Scientist: The target is a DUF1659 domain-containing protein from Peptococcus simiae, possibly a single domain of it: MALTLKSKRLRVAMNVGEDAKGKKRIRSRSFANINFDANESQLHSACTAVASLLTGSPDEFSLVTENVLTAG

The starting binder is an antibody Fv: VH: QVQLLESGGKLVKPGGSLRLSCAASGFTISSDIMIWIRQAPGKGLEWISYILPGGDVTIYADSLMGRFTISRDNAKNSLYLQMNSLRTEDTAVYYCARIRLYKLRSGNYKPHLDHWGQGTLVTVSS VL: DIVMTQSPLSLPVTPGEPASISCRSSQSLLDSDGNTYLEWYLQKPGQSPQLLIYLVSKRHSGVPDRFSGSGSGTDFTLKISRVEAEDAGVYYCMQTYDFLLTFGGGTKVEIK

Backbone model:
Amino acid sequence: MALTLKSKRLRVAMNVGEDAKGKKRIRSRSFANINFDANESQLHSACTAVASLLTGSPDEFSLVTENVLTAG
Amino acid sequence: QVQLLESGGKLVKPGGSLRLSCAASGFTISSDIMIWIRQAPGKGLEWISYILPGGDVTIYADSLMGRFTISRDNAKNSLYLQMNSLRTEDTAVYYCARIRLYKLRSGNYKPHLDHWGQGTLVTVSS
Amino acid sequence: DIVMTQSPLSLPVTPGEPASISCRSSQSLLDSDGNTYLEWYLQKPGQSPQLLIYLVSKRHSGVPDRFSGSGSGTDFTLKISRVEAEDAGVYYCMQTYDFLLTFGGGTKVEIK
């Protein structure tokens, strides 16, 4: 039983302020063309760089992966 | 002084390939987001591709994904665009440009295209 | 992507006459911070584009006061009160609401 990586994307979620009730507004962006050989530190640095271009302050950075299950 | 100089534009046939280069001088591109922008004859400017400083994230215009590949070599202070499966509608002047952030009074940062190259002409014709 | 539409495509102008260029965005460029993220650029023949107007109506440093921008939401206008020979070139609107920057189709201002 093995997982084979099929795809990766980065999701950058930004806090862009609050609504009238003080609830956080979150705006997310996803980036699909990423270096599959990048380690977690390099991916975090890429998210930080992207966040510096976006309105708001960082809320959450995510790595989203899709894997194929294969019989081992 | 900051300069960007594109090269490699020429006449190619449909289905062909071409690699464009952009040499930077007067600054180091290692911390900048770089972009390719094109302008078809008699048409406006169209962004094609972005690349982040480390090169780990690239972004392409939807209609061009899969045919064009942006890359950078920070040690050579250069940006590249590999164009494959060229079509007649890819005929354009291709510019490279630098993105810098400007700070608003709100404290937010917004991108600014502060320097552009002179462009290199790609013609795709039978 | 945010689509930016400019009109007219070409604008022949007699020196000393006013000029007006329109730009429409496919969505509002007004952000939650109260700013509207619309810029105007001029590309003179053989030169790189240069910033004229940011935040709809604010002139960039060194831009003459004959250039003025206006508009809100999705509809924007650049006006030149008295066109001079050095104003010839292609004018672009550009949104900075989204960092995936998009441009209008351009308006070529020609001196007649």

Where does it sit?

Colleague: Against helical target residues including A46, A49, V50, S52 and L53, strand residues such as R29 and F31, and loop residues including N33 to N35, L54 and T55. H: and L: mark the antibody's heavy and light chains, numbered sequentially; unprefixed residues are the target's. All structures are predicted, and each effect comes from comparing their interface scores, not from measurement.

Scientist: L:D98 in CDR-L3 forms a salt bridge with R29. What does L:D98Y do?

Colleague: It is expected to reduce affinity. The candidate has no reliable placement, and neutral tyrosine cannot supply the charge that probably helps anchor this loop.

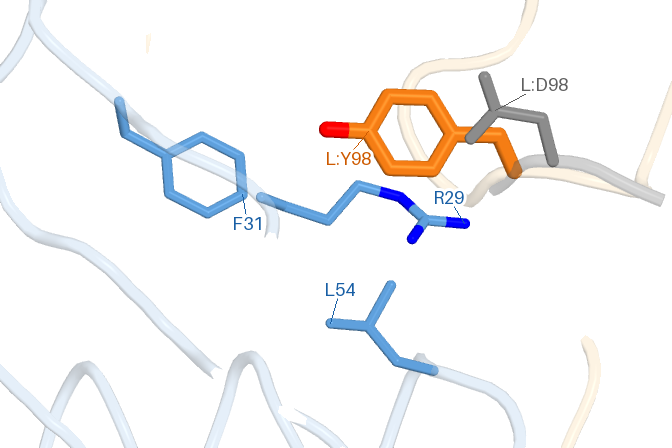
L:D98Y near R29, F31 and L54, with the old side chain gray, the new one orange and target residues blue. Only one of the repeated predictions is pictured each time, with dashes for its possible hydrogen bonds; the description keeps to bonds found in a majority of the models.

Scientist: H:L101 in CDR-H3 rests against S52. How about H:L101V?

Colleague: Predicted binding is about unchanged. Valine still reaches S52, so a shorter nonpolar side chain seems sufficient. We keep leucine.

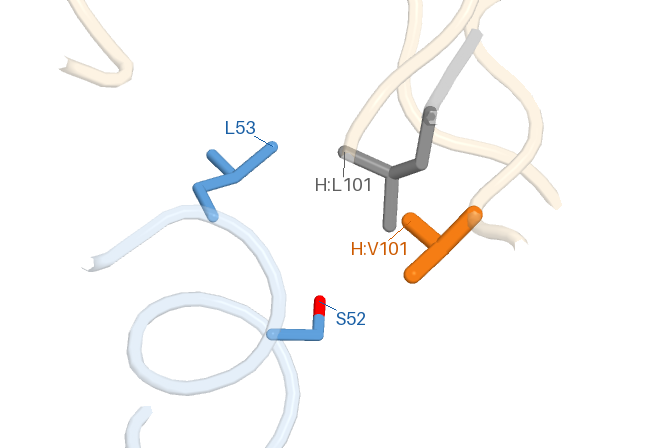
H:L101V beside S52 and L53.

Scientist: And H:V57K, where the CDR-H2 valine touches A46?

Colleague: That candidate is expected to be a much weaker binder. Its position is uncertain, but a long, charged lysine plausibly fits poorly against this nonpolar part of the helix.

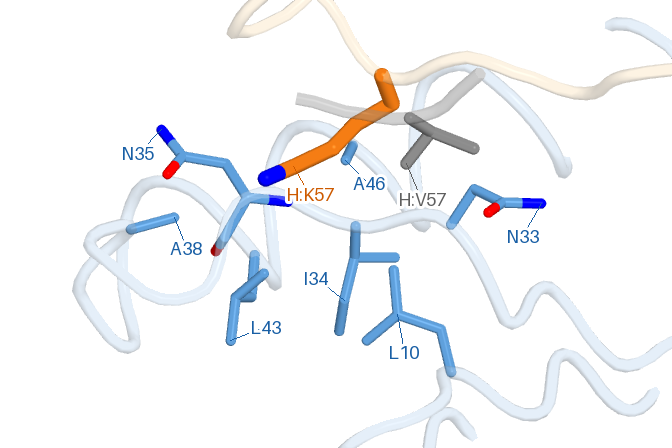
H:V57K laid onto the earlier design's pose, near I34, L43 and A46.

Scientist: H:R100 in CDR-H3 has no consistent contact with the target. What comes of H:R100D?

Colleague: It is predicted to strengthen binding greatly, giving the best design so far. Aspartate makes no lasting contact either, so contacts don't explain the gain. Reversing the charge might alter the loop's shape or its electrostatics.

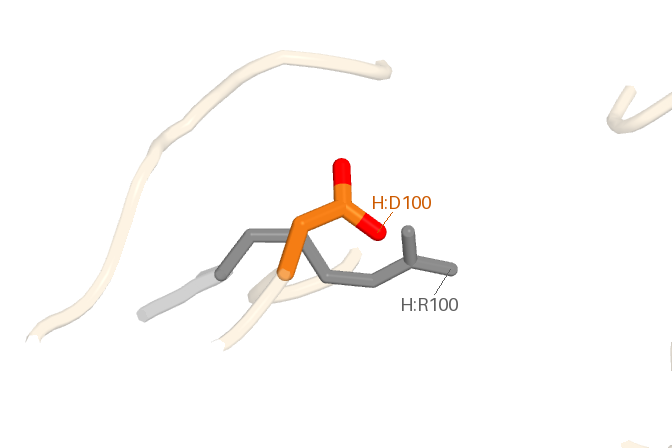
H:R100D, with no target residue close enough to draw.

Scientist: On that background, what about L:D31S? The CDR-L1 aspartate lies against T55.

Colleague: It is inferior by the score. Serine only grazes T55, suggesting that aspartate's reach or charge is useful there.

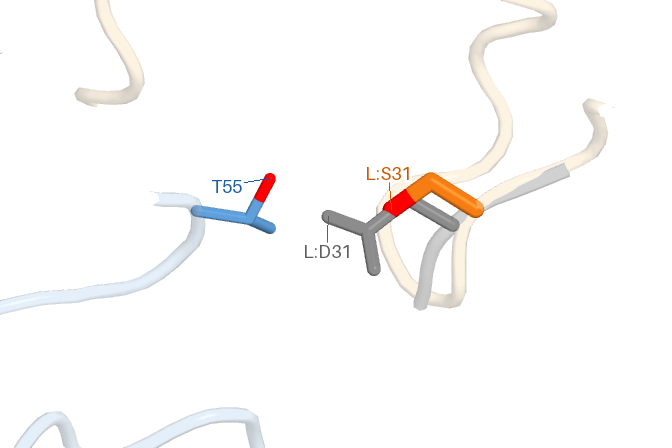
L:D31S beside T55.

Scientist: H:P111 in CDR-H3 doesn't regularly meet the target. How does H:P111I fare?

Colleague: It is computed to be strongly unfavorable, and no dependable binding arrangement emerges. Proline restricts the backbone, which may matter in this background, though that is a guess.

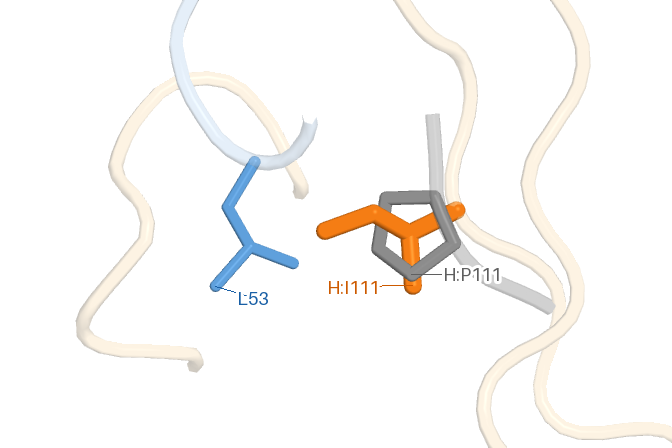
H:P111I near L53.

Scientist: Back at the leucine touching S52, what does H:L101Q do?

Colleague: Glutamine is expected to reduce affinity sharply, and the complex cannot be modelled with confidence. Since valine is tolerated, nonpolar character probably matters more than exact length.

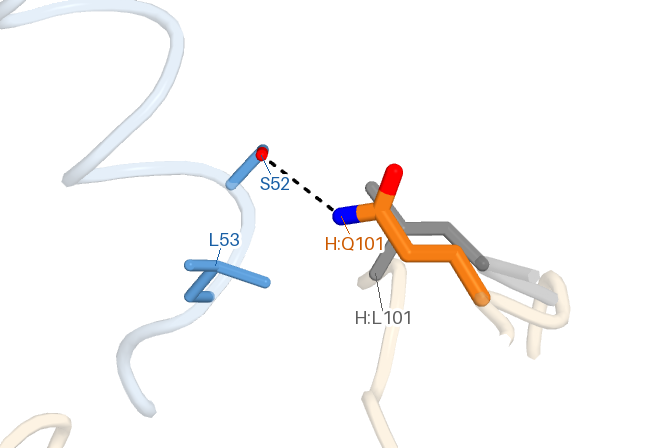
H:L101Q near S52 and L53.

Scientist: H:I33 in CDR-H1 nestles against L53. What happens with H:I33T?

Colleague: This is far inferior by the score. Threonine hardly reaches L53, the binder shifts, and H:D56 loses its hydrogen bonds and packing with N35. Isoleucine's nonpolar bulk apparently helps hold the wider interface in register.

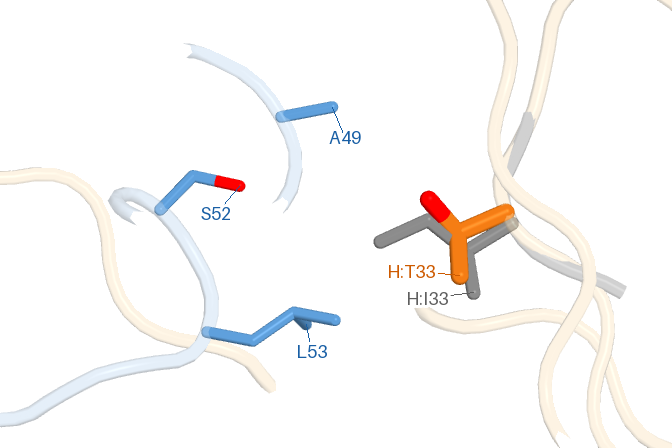
H:I33T near A49, S52 and L53.

Scientist: H:L52 in CDR-H2 covers A49 and V50. And H:L52I?

Colleague: It is expected to enhance affinity, and becomes the best design so far. Isoleucine contacts A46 and A49 instead. Branching nearer the backbone may suit the shallow surface these alanines offer.

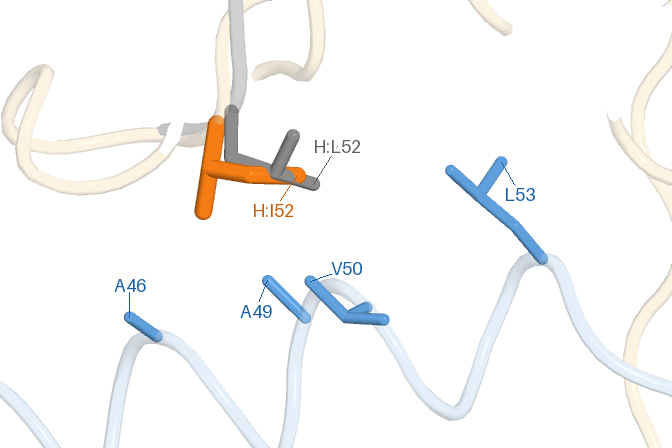
H:L52I among A46, A49, V50 and L53.

Scientist: Now take H:Y50R, H:I52F, H:I59L and H:L101D together. H:Y50 touches L53, H:I52 meets A46 and A49, H:I59 lies on F31, and H:L101 on S52. What is the result?

Colleague: The set is predicted to weaken binding severely, leaving no trustworthy pose. It puts charges at two packing positions and reshapes two others. The aspartate fits the apparent dislike of polarity at H:101, but no single substitution can be blamed.

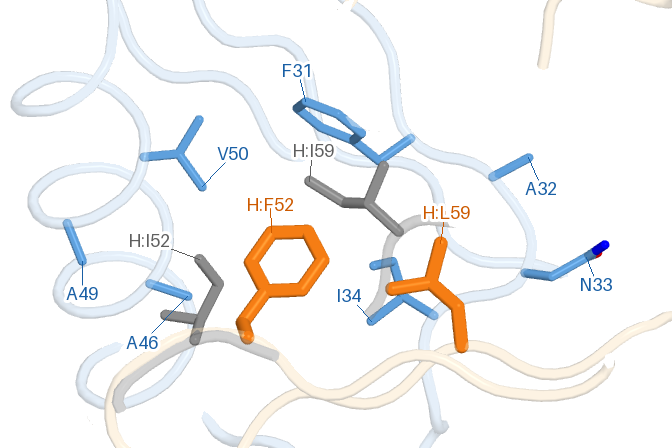
H:I52F and H:I59L near F31, A46, A49 and V50.

Scientist: What about H:H112I, at a CDR-H3 histidine without a stable target contact?

Colleague: It is about level by the score, so histidine stays. Isoleucine doesn't engage the target either, and H:D56 losing its contact with A38 has little apparent cost.

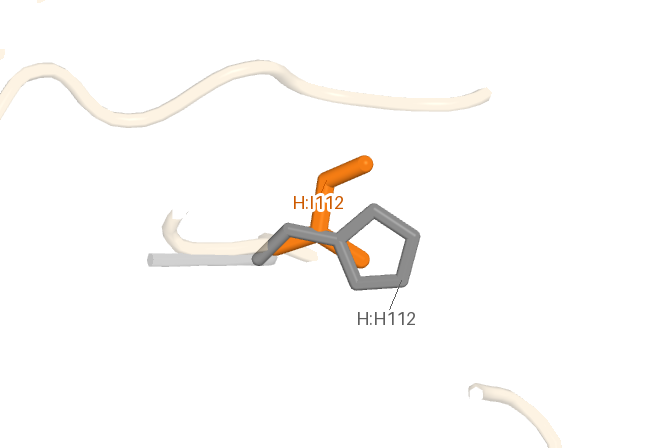
H:H112I, with no target residue within drawing range.

Scientist: L:L30 in CDR-L1 also lacks a persistent contact. Does L:L30V matter?

Colleague: Expected affinity scarcely moves, and it isn't kept. Valine likewise stays off the target, so this conservative swap probably leaves the interface alone.

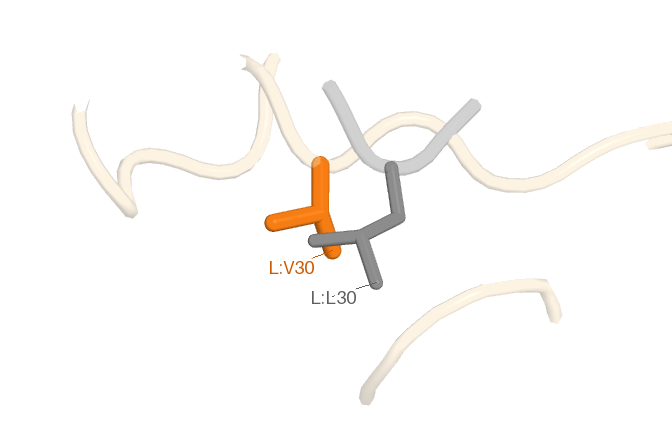
L:L30V, with no target residue near enough to show.

Scientist: L:F99 in CDR-L3 fits against R29, F31, L53 and L54. How does L:F99L compare?

Colleague: It is computed to be roughly neutral. Leucine touches the same residues, which suggests that nonpolar bulk suffices without an aromatic ring. Phenylalanine remains.

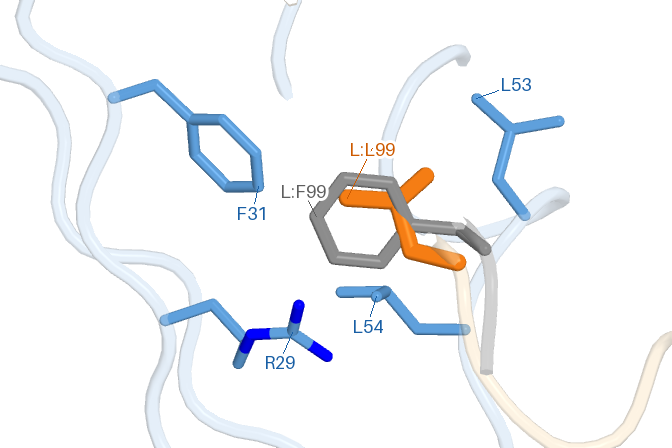
L:F99L among R29, F31, L53 and L54.

Scientist: H:D56 in CDR-H2 touches N35 and A38, with a backbone-to-backbone hydrogen bond to N35 and a further hydrogen bond to that residue. What about H:D56M?

Colleague: The candidate is expected to be a far weaker binder. Methionine keeps the backbone bond and the packing, and extends to Q42 and A46, but loses the other hydrogen bond. Elsewhere, H:V57 gains F31, and H:N108 and H:K110 hydrogen-bond to S57 and the L54 backbone, while H:I52 leaves A49 and H:Y60 leaves N33. Methionine may crowd the helix and unseat its neighbors; added contacts need not mean a better fit.

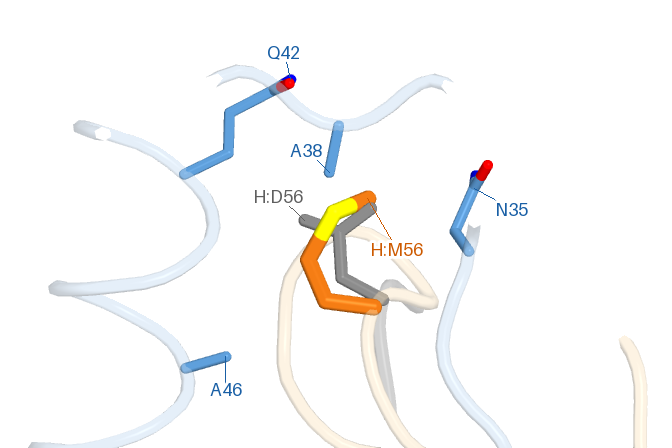
H:D56M near N35, A38, Q42 and A46.

Scientist: Consider H:G55A in CDR-H2, H:I99V and H:P111I in CDR-H3, and L:Y37F in CDR-L1. The proline now just brushes L53, and the others have no regular target contact. How does the combination do?

Colleague: It is predicted to strengthen binding and becomes the best design so far. H:A55 forms a backbone-to-backbone hydrogen bond with N35, H:I111 settles against S52 and L53, L:F37 skims T55, and H:V99 stays clear. H:V57 gains F31 and I34, and H:T58 adds a hydrogen bond to N33. Meanwhile H:I52 leaves A46, and H:D56 gives up its hydrogen bonds with N35.

CDR-H2 seems to reseat, with H:A55 taking over the backbone pairing, but no substitution can be credited individually. H:P111I alone is strongly unfavorable in the earlier prediction, so its effect probably depends on the accompanying changes or on H:L52I.

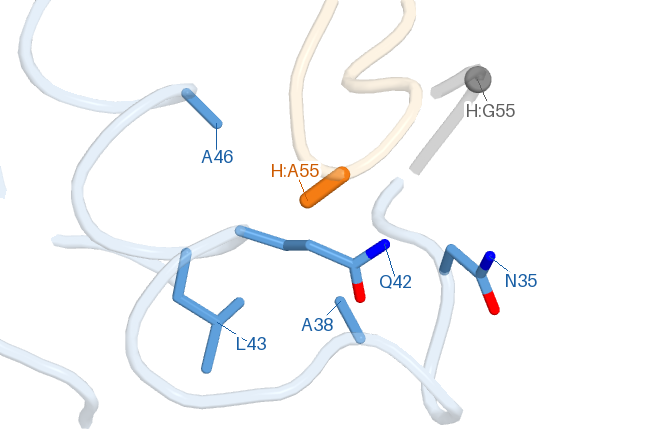
H:G55A near N35, A38, Q42, L43 and A46, with the old binder laid onto the new pose.

Scientist: Which design is best overall?

Colleague: That one, carrying H:L52I, H:G55A, H:I99V, H:R100D, H:P111I and L:Y37F. It is far superior to the start by the score, with a confidently predicted interface: VH: QVQLLESGGKLVKPGGSLRLSCAASGFTISSDIMIWIRQAPGKGLEWISYIIPGADVTIYADSLMGRFTISRDNAKNSLYLQMNSLRTEDTAVYYCARVDLYKLRSGNYKIHLDHWGQGTLVTVSS VL: DIVMTQSPLSLPVTPGEPASISCRSSQSLLDSDGNTFLEWYLQKPGQSPQLLIYLVSKRHSGVPDRFSGSGSGTDFTLKISRVEAEDAGVYYCMQTYDFLLTFGGGTKVEIK

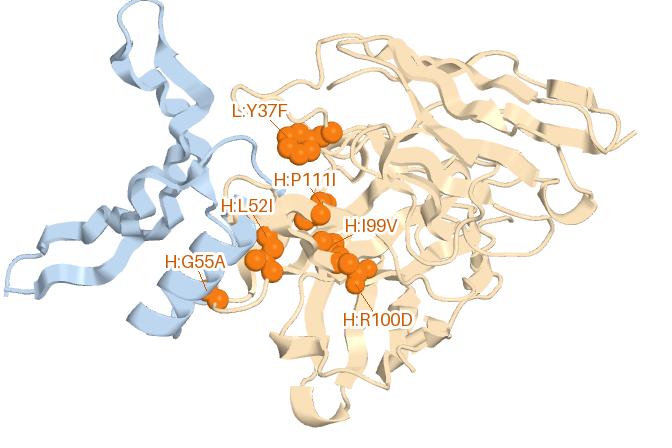
The final complex, with the target pale blue, the binder pale orange and side chains that differ from the start as orange spheres.

Scientist: So what does this target want from a binder?

Colleague: The predictions favor nonpolar cover over A49, V50, L53 and F31. Isoleucines at H:33 and H:52 lie on the helix, joined by H:Y50 and H:I111, while H:V57 and H:I59 meet F31. L:99 can be phenylalanine or leucine. H:101 accepts leucine or valine, although it has no steady contact in the final model.

Around that core, they favor backbone hydrogen bonds from CDR-H2 to N33 and N35, aspartate at L:98 opposite R29, and aspartate at L:31 beside T55. Aspartate also beats arginine at H:100, for reasons the contacts don't reveal.

They argue against threonine at H:33, lysine at H:57, polar residues at H:101, methionine at H:56, and replacing H:P111 with isoleucine without suitable changes around it.